Nanobody mutations at a surface of phosphatidylglycerophosphatase and protein-tyrosine phosphatase 1

The surface that the binder covers is a largely helical patch, mixing tyrosines and a methionine with charged side chains, beside a short strand. It belongs to phosphatidylglycerophosphatase and protein-tyrosine phosphatase 1 from Psyllidae, and the binder is a 117-residue nanobody (VHH). All structures and outcomes here are computed predictions, untested by experiment.

Target sequence: MNFHDVWSKIGFLPSLLYVFLADRTGIENFYTRIDKNVILGALPSNSVLEKITTEENVKGVISVVRDWELKLFNVNFTEWEGRGVAHLQLDTIEFEAPSLYAIEKGLEFIQKVAQSGGVTYIHCKAGRSRSATLTACYLIKNYNMNPDDAVKYITYKRKQIRITKTEKAQIDQCYNIYGSADGSTRAPVQVNDDI

Starting nanobody: QVQLQESGGGLVQPGGSLRLSCAASGSLLAYPETGWYRQAPGKQRELVAAIKVGGSTNYADSVKGRFTISRDNAKNTVYLQMNSLKPEDTAVYYCTAEPLDSDNTYWGQGTQVTVSS

Backbone model:
């Protein structure tokens, strides 16, 4: 028996309950609008999906979680796809960054949903770490924010955000690939004086 | 709700320079697009310059090459450097901030710039 797998699964449902109760008490928001195209939030129930599709014009959902995390929650995204809500699963280990390939697919998905006039709901378990990493990369590509500013903006909007060192490193790589603040895709770090 | 406070206006001779500042009461990162508008007496308010959080800028044709907009997110301040000022630049200058998540625009109180000999 793998103790890490057991502890991850044991803490999963209590953490979801905390997220729900924190939202009801006003301590932490269940979801947060980032811009006209993107909402960042926790793992949505069917009732949350009904709300965001009707009230927030959500037409796409990106799940930045492990397959087992999604299966533990009673949401059938195939049924939601039949209702016109697209779904993208990006299999991502808790406290690890989504791969650059997963980020690319996520950014393409956001763009397609926006072109159809819809909003994308990006989530992980609690909407604090894995999904915030993809959201930061979105801000970098779409607004030319540098990595620190992207993280600060998300944190300003959603105070519970918690970016790990590996996630920050991936956000920095997003900037190397997608950043163009000065018309360049080069890294923002200047090292020519110290090398 | 952000409050925007302009400063740096005044009287200046033609060919002179002024630097306008706009201090935001909260984090400027919440307002990724900021800018300056101006309104001369009897005229409509017009865009002078805009800057996005990523550094992308947009200028009115009448000020290109003479005016430079910048922003300092750490100091929550937007600047407008105005060089080679002309009498037609005389106006009240307004700072603006636009959030990403709505179409609202927040306006400062305005600062007078007068260019005359």
């Amino acid at each position: 028996m793998n103790f890490h797998d057991v502890w991850s699964k044991i803490g999963f449902l209590p953490s979801l309950l905390y997220v729900f109760l924190a939202d009801r008490t006003g301590i932490e928001n269940f979801y947060t609008r980032i811009d006209k195209n993107v909402i960042l939030g926790a793992l949505p129930s069917n009732s949350v999906l009904e709300k965001i599709t009707t009230e927030e014009n959500v037409k796409g959902v990106i799940s930045v979680v492990r397959d087992w995390e999604l299966k533990l929650f009673n949401v059938n995204f195939t049924e939601w796809e039949g209702r016109g809500v697209a779904h993208l699963q990006l299999d991502t280990i808790e406290f690890e960054a989504p791969s650059l390939y997963a980020i690319e697919k996520g950014l393409e998905f956001i763009q397609k949903v926006a072109q159809s006039g819809g909003v994308t709901y990006i989530h992980c378990k609690a909407g604090r770490s894995r999904s915030a990493t993809l959201t930061a990369c979105y801000l970098i590509k779409n607004y030319n924010m540098n990595p620190d500013d992207a993280v600060k903006y998300i944190t300003y909007k959603r105070k519970q955000i918690r970016i790990t060192k590996t996630e920050k490193a991936q956000i920095d790589q997003c900037y190397n690939i997608y950043g163009s603040a000065d018309g360049s895709t080069r890294a923002p770090v200047q090292v020519n004086d110290d090398i | 709700q952000v409050q925007l406070q302009e400063s740096g206006g005044g009287l200046v001779q033609p060919g002179g320079s002024l630097r306008l500042s706009c201090a935001a009461s909260g984090s400027l990162l919440a307002y990724p697009e900021t800018g300056w508008y101006r309104q001369a007496p009897g005229k409509q308010r017009e865009l002078v310059a805009a800057i996005k959080v990523g550094g992308s800028t947009n200028y009115a044709d009448s000020v290109k090459g003479r005016f430079t907009i910048s922003r300092d997110n750490a100091k929550n301040t937007v600047y407008l450097q105005m060089n080679s000022l002309k009498p037609e630049d005389t106006a009240v200058y307004y700072c603006t901030a636009e959030p990403l998540d709505s179409d609202n625009t927040y306006w400062g109180q305005g600062t007078q710039v007068t260019v005359s000999s």

Numbering is sequential along each chain and follows no antibody scheme. At the start, the binder's CDR1 loop places Ser27 and Ala30 against target Tyr156, and Leu29 against Asp149 and Lys152. Val53 in CDR2 rests on target Met145, and framework Asn73 hydrogen-bonds to Asp149. In CDR3, Leu100 contacts target Asp35, Tyr143 and Tyr153, while Asp101 lies against Arg33 and forms a salt bridge with Lys157. Each design mutates the parent, meaning the best design so far, and is compared with it.

1. Next to the parent, the Leu29→Lys variant is predicted to bind the target worse. In CDR1, Leu29 lies against target Asp149 and Lys152, whereas the variant cannot be placed reliably. Lysine could in principle pair with Asp149, but it gives up a branched hydrophobic group and brings positive charge near Lys152, which may be the greater cost. The parent stays.

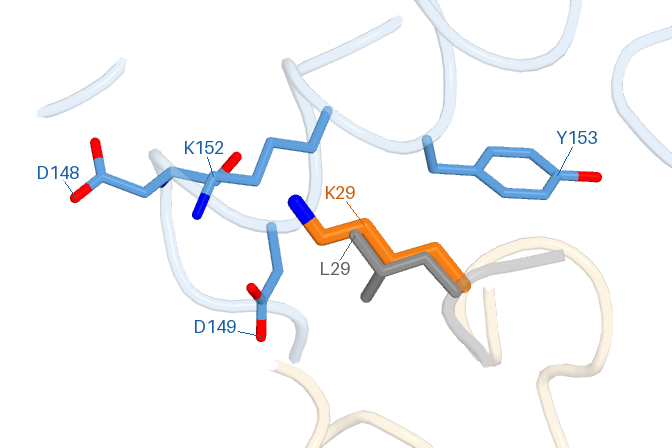
Leu29→Lys laid onto the parent's pose near target Asp149, Lys152 and Tyr153, with the old side chain gray, the new one orange and target residues blue. Here and below, any dashes link polar atoms that lie close in one sampled model; some don't hold up in repeat predictions, and the text doesn't count them.

2. The computed binding call for Ala30→Arg with Gly54→Lys is a large loss. Ala30 in CDR1 contacts target Tyr156, and Gly54 in CDR2 grazes Tyr143 and Asn144. With both replaced, no dependable pose emerges. Long cationic side chains may crowd these sites, though neither mutation can be blamed individually, and both are dropped.

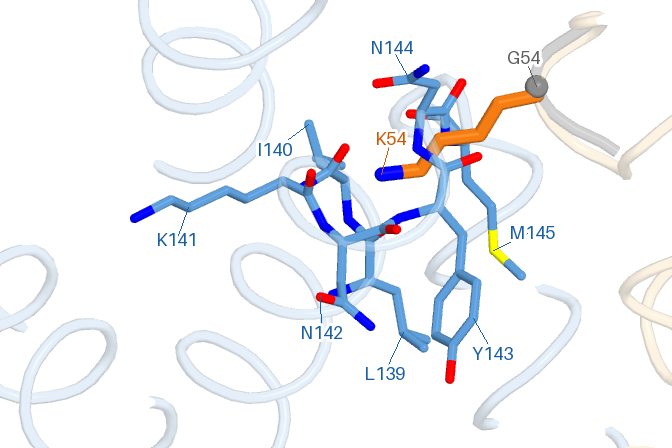
Gly54→Lys laid onto the parent's pose near target Tyr143, Asn144 and Met145.

3. In silico, the Ala30→Asn variant's affinity declines relative to the parent. Alanine sets a methyl group against target Tyr156, while the asparagine variant's position is uncertain. A small nonpolar residue probably suits this aromatic surface better than a larger amide that needs hydrogen-bond partners. Ala30 is retained.

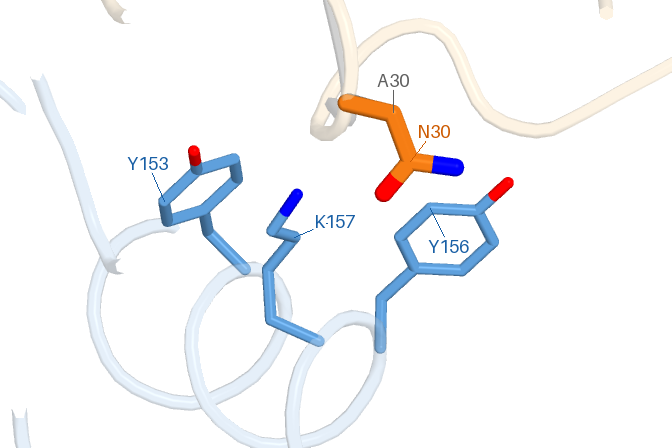
Ala30→Asn laid onto the parent's pose beside target Tyr153, Tyr156 and Lys157.

4. Leu100→Met with Thr105→Arg, both in CDR3, produces tighter predicted binding than the parent. Met100 keeps leucine's contacts with target Asp35, Tyr143 and Tyr153, adds Leu139, and makes a main-chain hydrogen bond with the backbone of Lys36. Position 105 has no stable contact before or after. The binder shifts: Ala30 moves from target Tyr156 to Tyr153, Leu29 also reaches Tyr153, and Pro32 meets Tyr143. Flexible, unbranched methionine may settle better between the tyrosines, but its share of the gain is not isolated. This design becomes the parent.

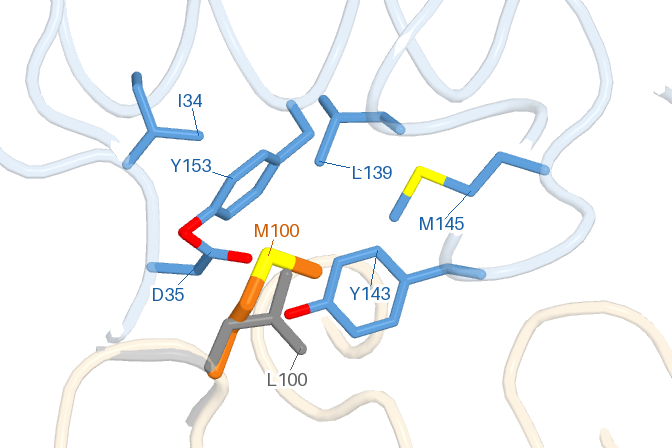
Leu100→Met among target Asp35, Leu139, Tyr143, Met145 and Tyr153.

5. Next to the parent, the Pro32→Ile variant is predicted to bind far worse. The proline in CDR1 rests on target Tyr143, but isoleucine finds no lasting contact and the binder moves. Binder Tyr31 gains Tyr153 and Tyr156, and Met100 gains Met145, while Ser27 loses Tyr156 and Leu29 loses Asp149 and Lys152. In this sequence, removing proline's backbone constraint may let the loop rearrange unfavorably. The parent is unchanged.

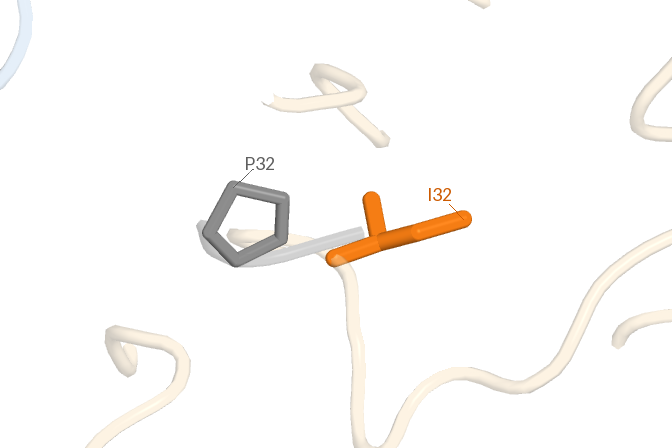
Pro32→Ile, with the parent laid onto the new pose and no target residue close enough to draw.

6. The computed binding call for Gly55→Arg is essentially no change. Gly55 in CDR2 only brushes target Asp182, and arginine forms a salt bridge with Asp149. However, binder Ser56 loses a backbone hydrogen bond to Asp182. The effects may cancel, or the new ion pair may add little in competition with water. The mutation is not kept.

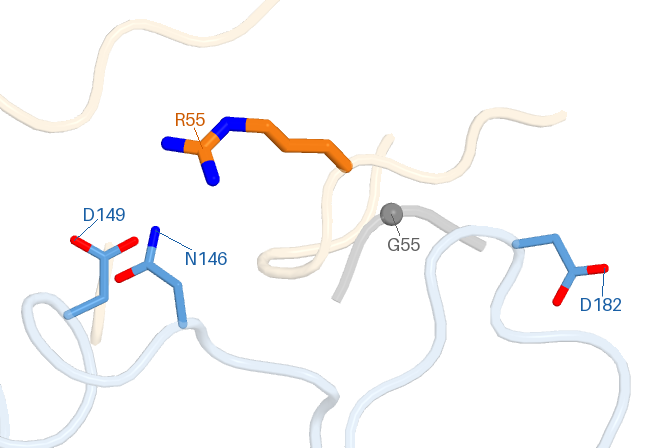
Gly55→Arg with target Asn146, Asp149 and Asp182.

7. In silico, the affinity of the variant carrying Tyr31→Phe and Asn104→Asp improves over the parent. The first mutation removes a hydroxyl from CDR1, and the second adds negative charge to CDR3. Neither position holds a stable target contact before or after, and binder Ser56 loses its backbone hydrogen bond to target Asp182. The contacts do not explain the gain. Both mutations pass into the new parent.

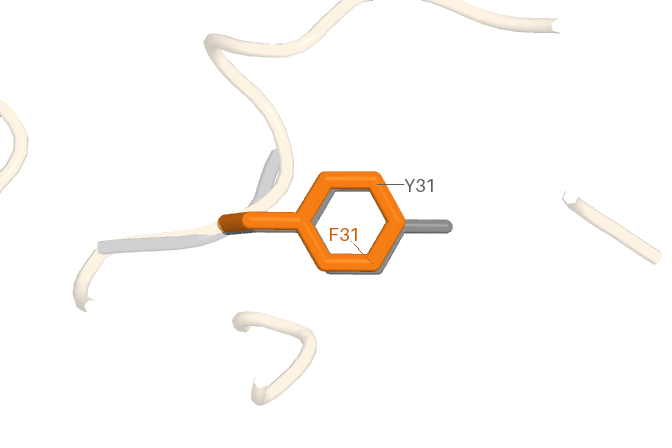
Tyr31→Phe, with the earlier binder laid onto the new pose and no target residue near enough to show.

8. Gly54→Gln with Met100→Val produces much looser predicted binding than the parent. Gly54 skims target Tyr143 and Asn144, while Met100 contacts Asp35, Tyr143 and Tyr153 and bonds to Lys36 through its backbone. The variant has no trustworthy pose. Short, β-branched valine may fail to span the tyrosines, or glutamine may lack room at position 54. Neither is carried forward.

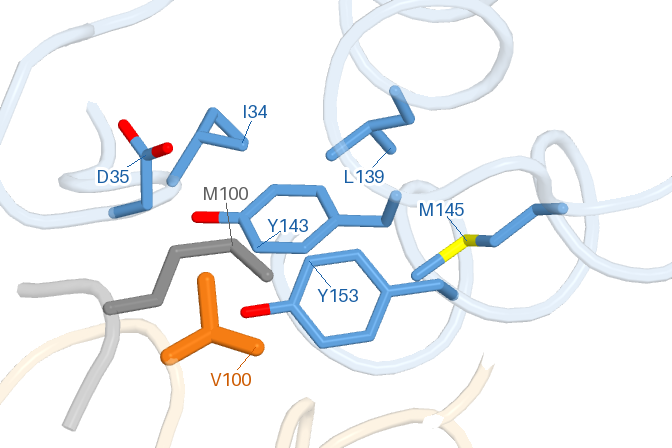
Met100→Val with target Asp35, Leu139, Tyr143, Met145 and Tyr153.

9. Next to the parent, the variant with Met100→Leu and Ser102→Asn is predicted to bind far worse. In the parent's CDR3, Met100 sits against target Asp35, Tyr143 and Tyr153, and Ser102 lightly contacts Lys36. The variant cannot be positioned with confidence. Leucine was accommodated in the starting design, so any penalty from its branching probably depends on the surrounding sequence, and Asn102 may contribute. The parent stands.

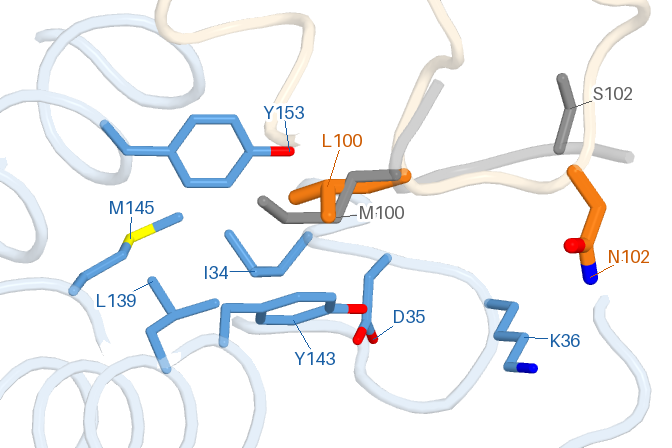
Met100→Leu and Ser102→Asn near target Asp35, Lys36, Tyr143 and Tyr153.

10. The computed binding call for Pro32→Ile on the current parent is a gain. Isoleucine maintains proline's contact with target Tyr143, and a shift in pose brings binder Leu29 onto Met145. This parent differs from the one used for design 5 only by Phe31 and Asp104, so one or both evidently alter the effect of isoleucine. Phe31, its immediate neighbor, may help CDR1 hold the hydrophobic side chain against the tyrosine ring. This design becomes the parent.

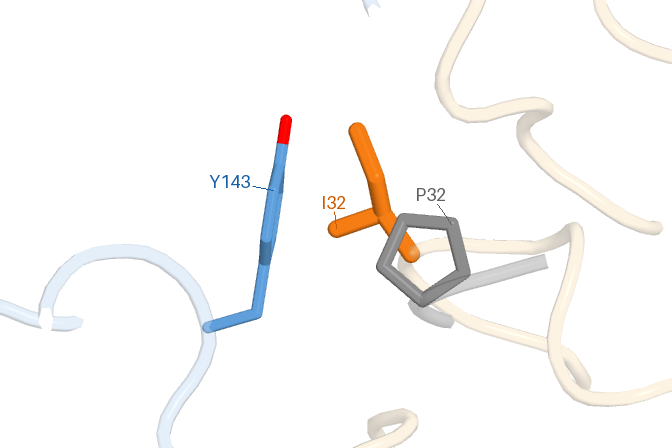
Pro32→Ile beside target Tyr143, with the earlier binder laid onto the new pose.

11. In silico, the affinity of the variant with Asp101→Tyr and Asp103→Ser declines sharply relative to the parent. In CDR3, Asp101 lies against target Arg33 and pairs with Lys157, and Asp103 pairs with Lys36. Without them, the binder's placement is unresolved. Neutral side chains cannot replace either salt bridge, which suggests that this basic part of the target needs acidic partners, although the two mutations are not separated. Both aspartates stay.

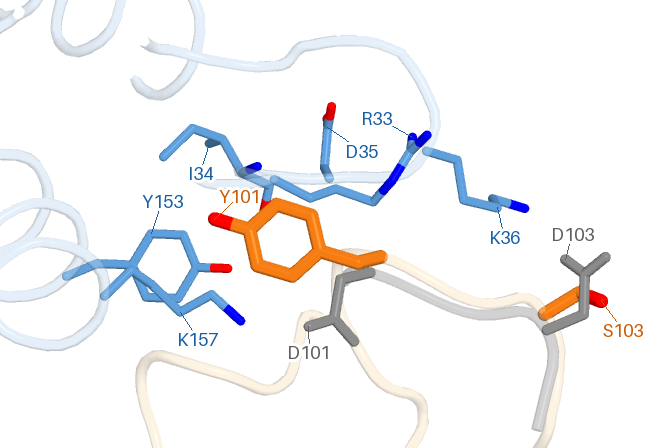
Asp101→Tyr and Asp103→Ser laid onto the parent's pose near target Arg33, Lys36 and Lys157.

12. Val53→Ala, compared with the parent, produces looser predicted binding. Valine in CDR2 fits against target Tyr143 and Met145, which alanine scarcely reaches. The binder shifts, and its Leu29 loses Met145. Removing two methyl groups probably leaves this hydrophobic patch underfilled, and Val53 is retained.

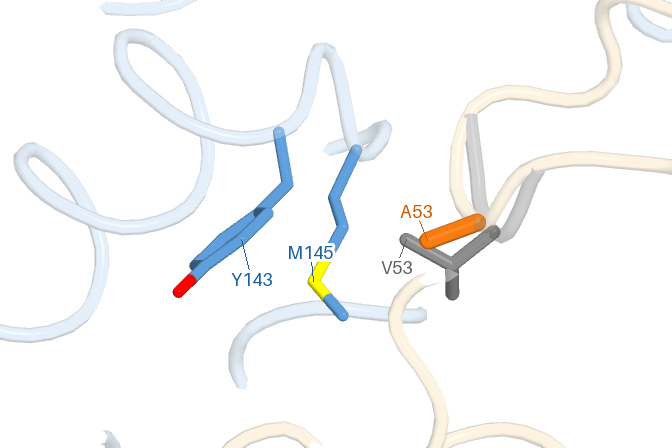
Val53→Ala beside target Tyr143 and Met145, with the parent laid onto the new pose.

13. Next to the parent, the Ser56→Thr variant is predicted to bind about equally well. Serine in CDR2 has only a glancing contact with target Gly183, and threonine has no persistent one. The added methyl group appears to matter little at the rim of the interface. The parent remains in place.

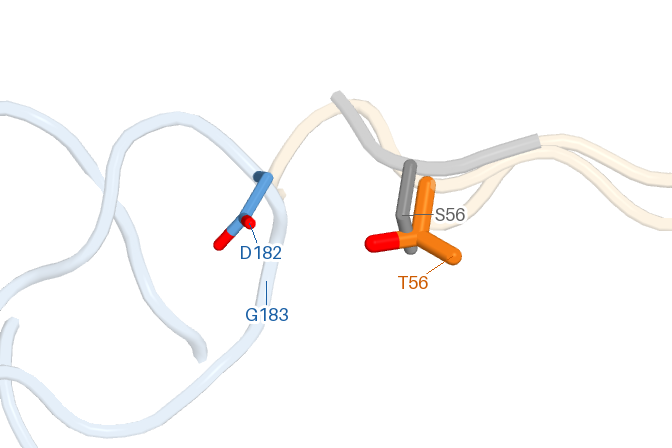
Ser56→Thr near target Asp182 and Gly183.

14. The computed binding call for Val53→Ile with Asn58→Phe, both in CDR2, is a loss. Isoleucine still contacts target Tyr143 and Met145, and phenylalanine reaches Pro188, where asparagine had no regular partner. Yet the pose shifts and binder Leu29 again loses Met145. Together with design 12, this suggests that valine is the right size for position 53, though Phe58 could instead be responsible. Both mutations are dropped.

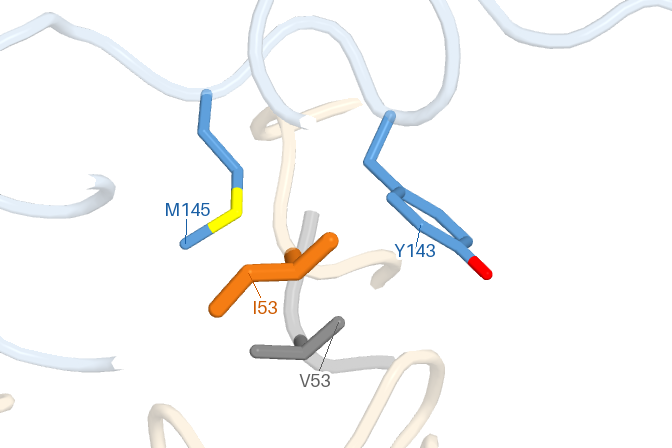
Val53→Ile against target Tyr143 and Met145.

15. In silico, the affinity of the variant with Leu29→Arg and Ala30→Pro falls far below the parent's. Leu29 contacts target Met145, Asp149, Lys152 and Tyr153, and Ala30 rests on Tyr153. The variant yields no reliable complex. Arginine, like lysine in design 1, puts positive charge near Lys152, while proline may distort the CDR1 backbone. Either could account for the result, and the parent is kept.

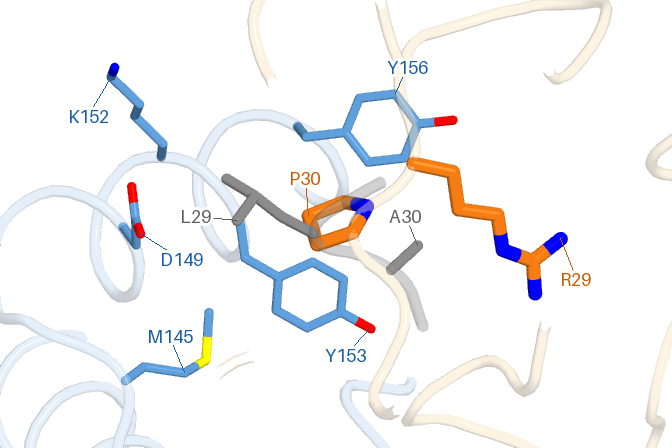
Leu29→Arg and Ala30→Pro laid onto the parent's pose near target Met145, Asp149, Lys152 and Tyr153.

16. Ser102→His, compared with the parent, produces roughly equivalent predicted binding. Both side chains make only marginal contact with target Lys36. This CDR3 position seems to have room for a ring but gains nothing from it, so Ser102 stays.

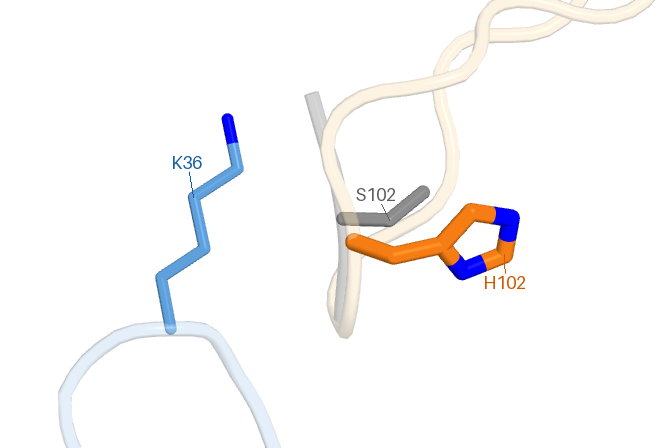
Ser102→His beside target Lys36.

17. Next to the parent, the variant with Asp101→Glu and Ser102→Asn is predicted to bind worse. Glutamate preserves the salt bridge with target Lys157 but loses the contact with Arg33. Asparagine, like serine, just grazes Lys36. The shorter aspartate may be better sized to engage both basic residues, although an effect of Asn102 cannot be excluded. Neither mutation is adopted.

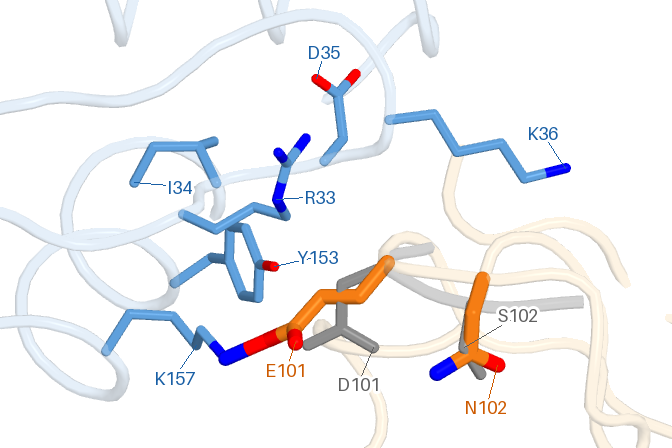
Asp101→Glu and Ser102→Asn near target Arg33, Lys36 and Lys157, with the parent laid onto the new pose.

18. The computed binding call for Leu29→Ile with Asn58→Met is a loss. Isoleucine keeps target Asp149, Lys152 and Tyr153 but misses Met145, and position 58 has no stable contact with either side chain. As the pose shifts, binder Asp101 gains packing against Lys157 and loses Arg33. Branching closer to the backbone may limit the reach of residue 29, though that mutation is not isolated. The parent is retained.

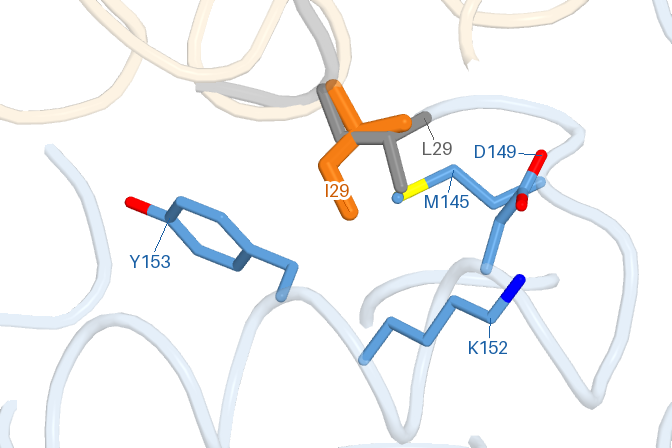
Leu29→Ile near target Met145, Asp149, Lys152 and Tyr153, with the parent laid onto the new pose.

The best design overall is design 10, which carries Tyr31→Phe, Pro32→Ile, Leu100→Met, Asn104→Asp and Thr105→Arg. It is predicted to bind far better than the starting nanobody, with a confidently modelled interface.

Final nanobody: QVQLQESGGGLVQPGGSLRLSCAASGSLLAFIETGWYRQAPGKQRELVAAIKVGGSTNYADSVKGRFTISRDNAKNTVYLQMNSLKPEDTAVYYCTAEPMDSDDRYWGQGTQVTVSS

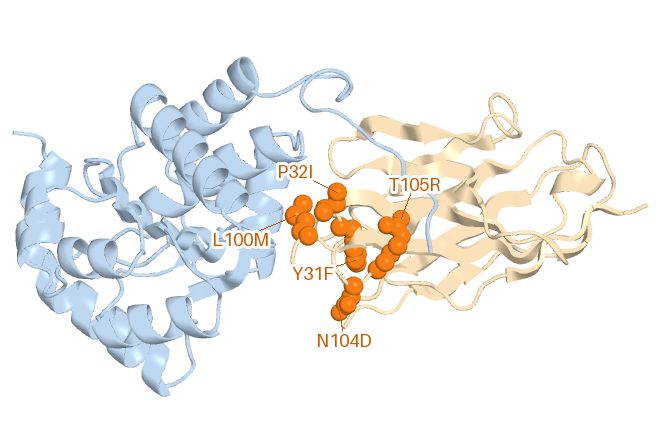
The whole final complex, with the target pale blue, the binder pale orange and side chains that differ from the start as orange spheres.

The predictions favor nonpolar side chains of closely matched shape over target Tyr143, Met145 and Tyr153. On the binder, these are leucine at 29, small alanine at 30, valine at 53 and methionine at 100, whose backbone also bonds to that of target Lys36. Isoleucine at 32 contacts Tyr143, but is favored only with Phe31 and Asp104 present. Binder Ser27 adds packing and a backbone hydrogen bond to target Tyr156. The target's basic residues favor acidic partners, with binder Asp101 meeting Arg33 and Lys157, and Asp103 meeting Lys36.

The predictions disfavor positive charge at binder position 29, a larger polar residue at 30 and a smaller one at 53. With less certainty, because the mutations came in pairs, they also argue against enlarging Gly54, replacing Met100 with a branched residue, lengthening Asp101 or removing both CDR3 salt bridges. Arg55, Thr56 and His102 are tolerated without predicted benefit, and a new peripheral contact is unlikely to repay any disturbance of the fit around target Tyr143, Met145 and Tyr153.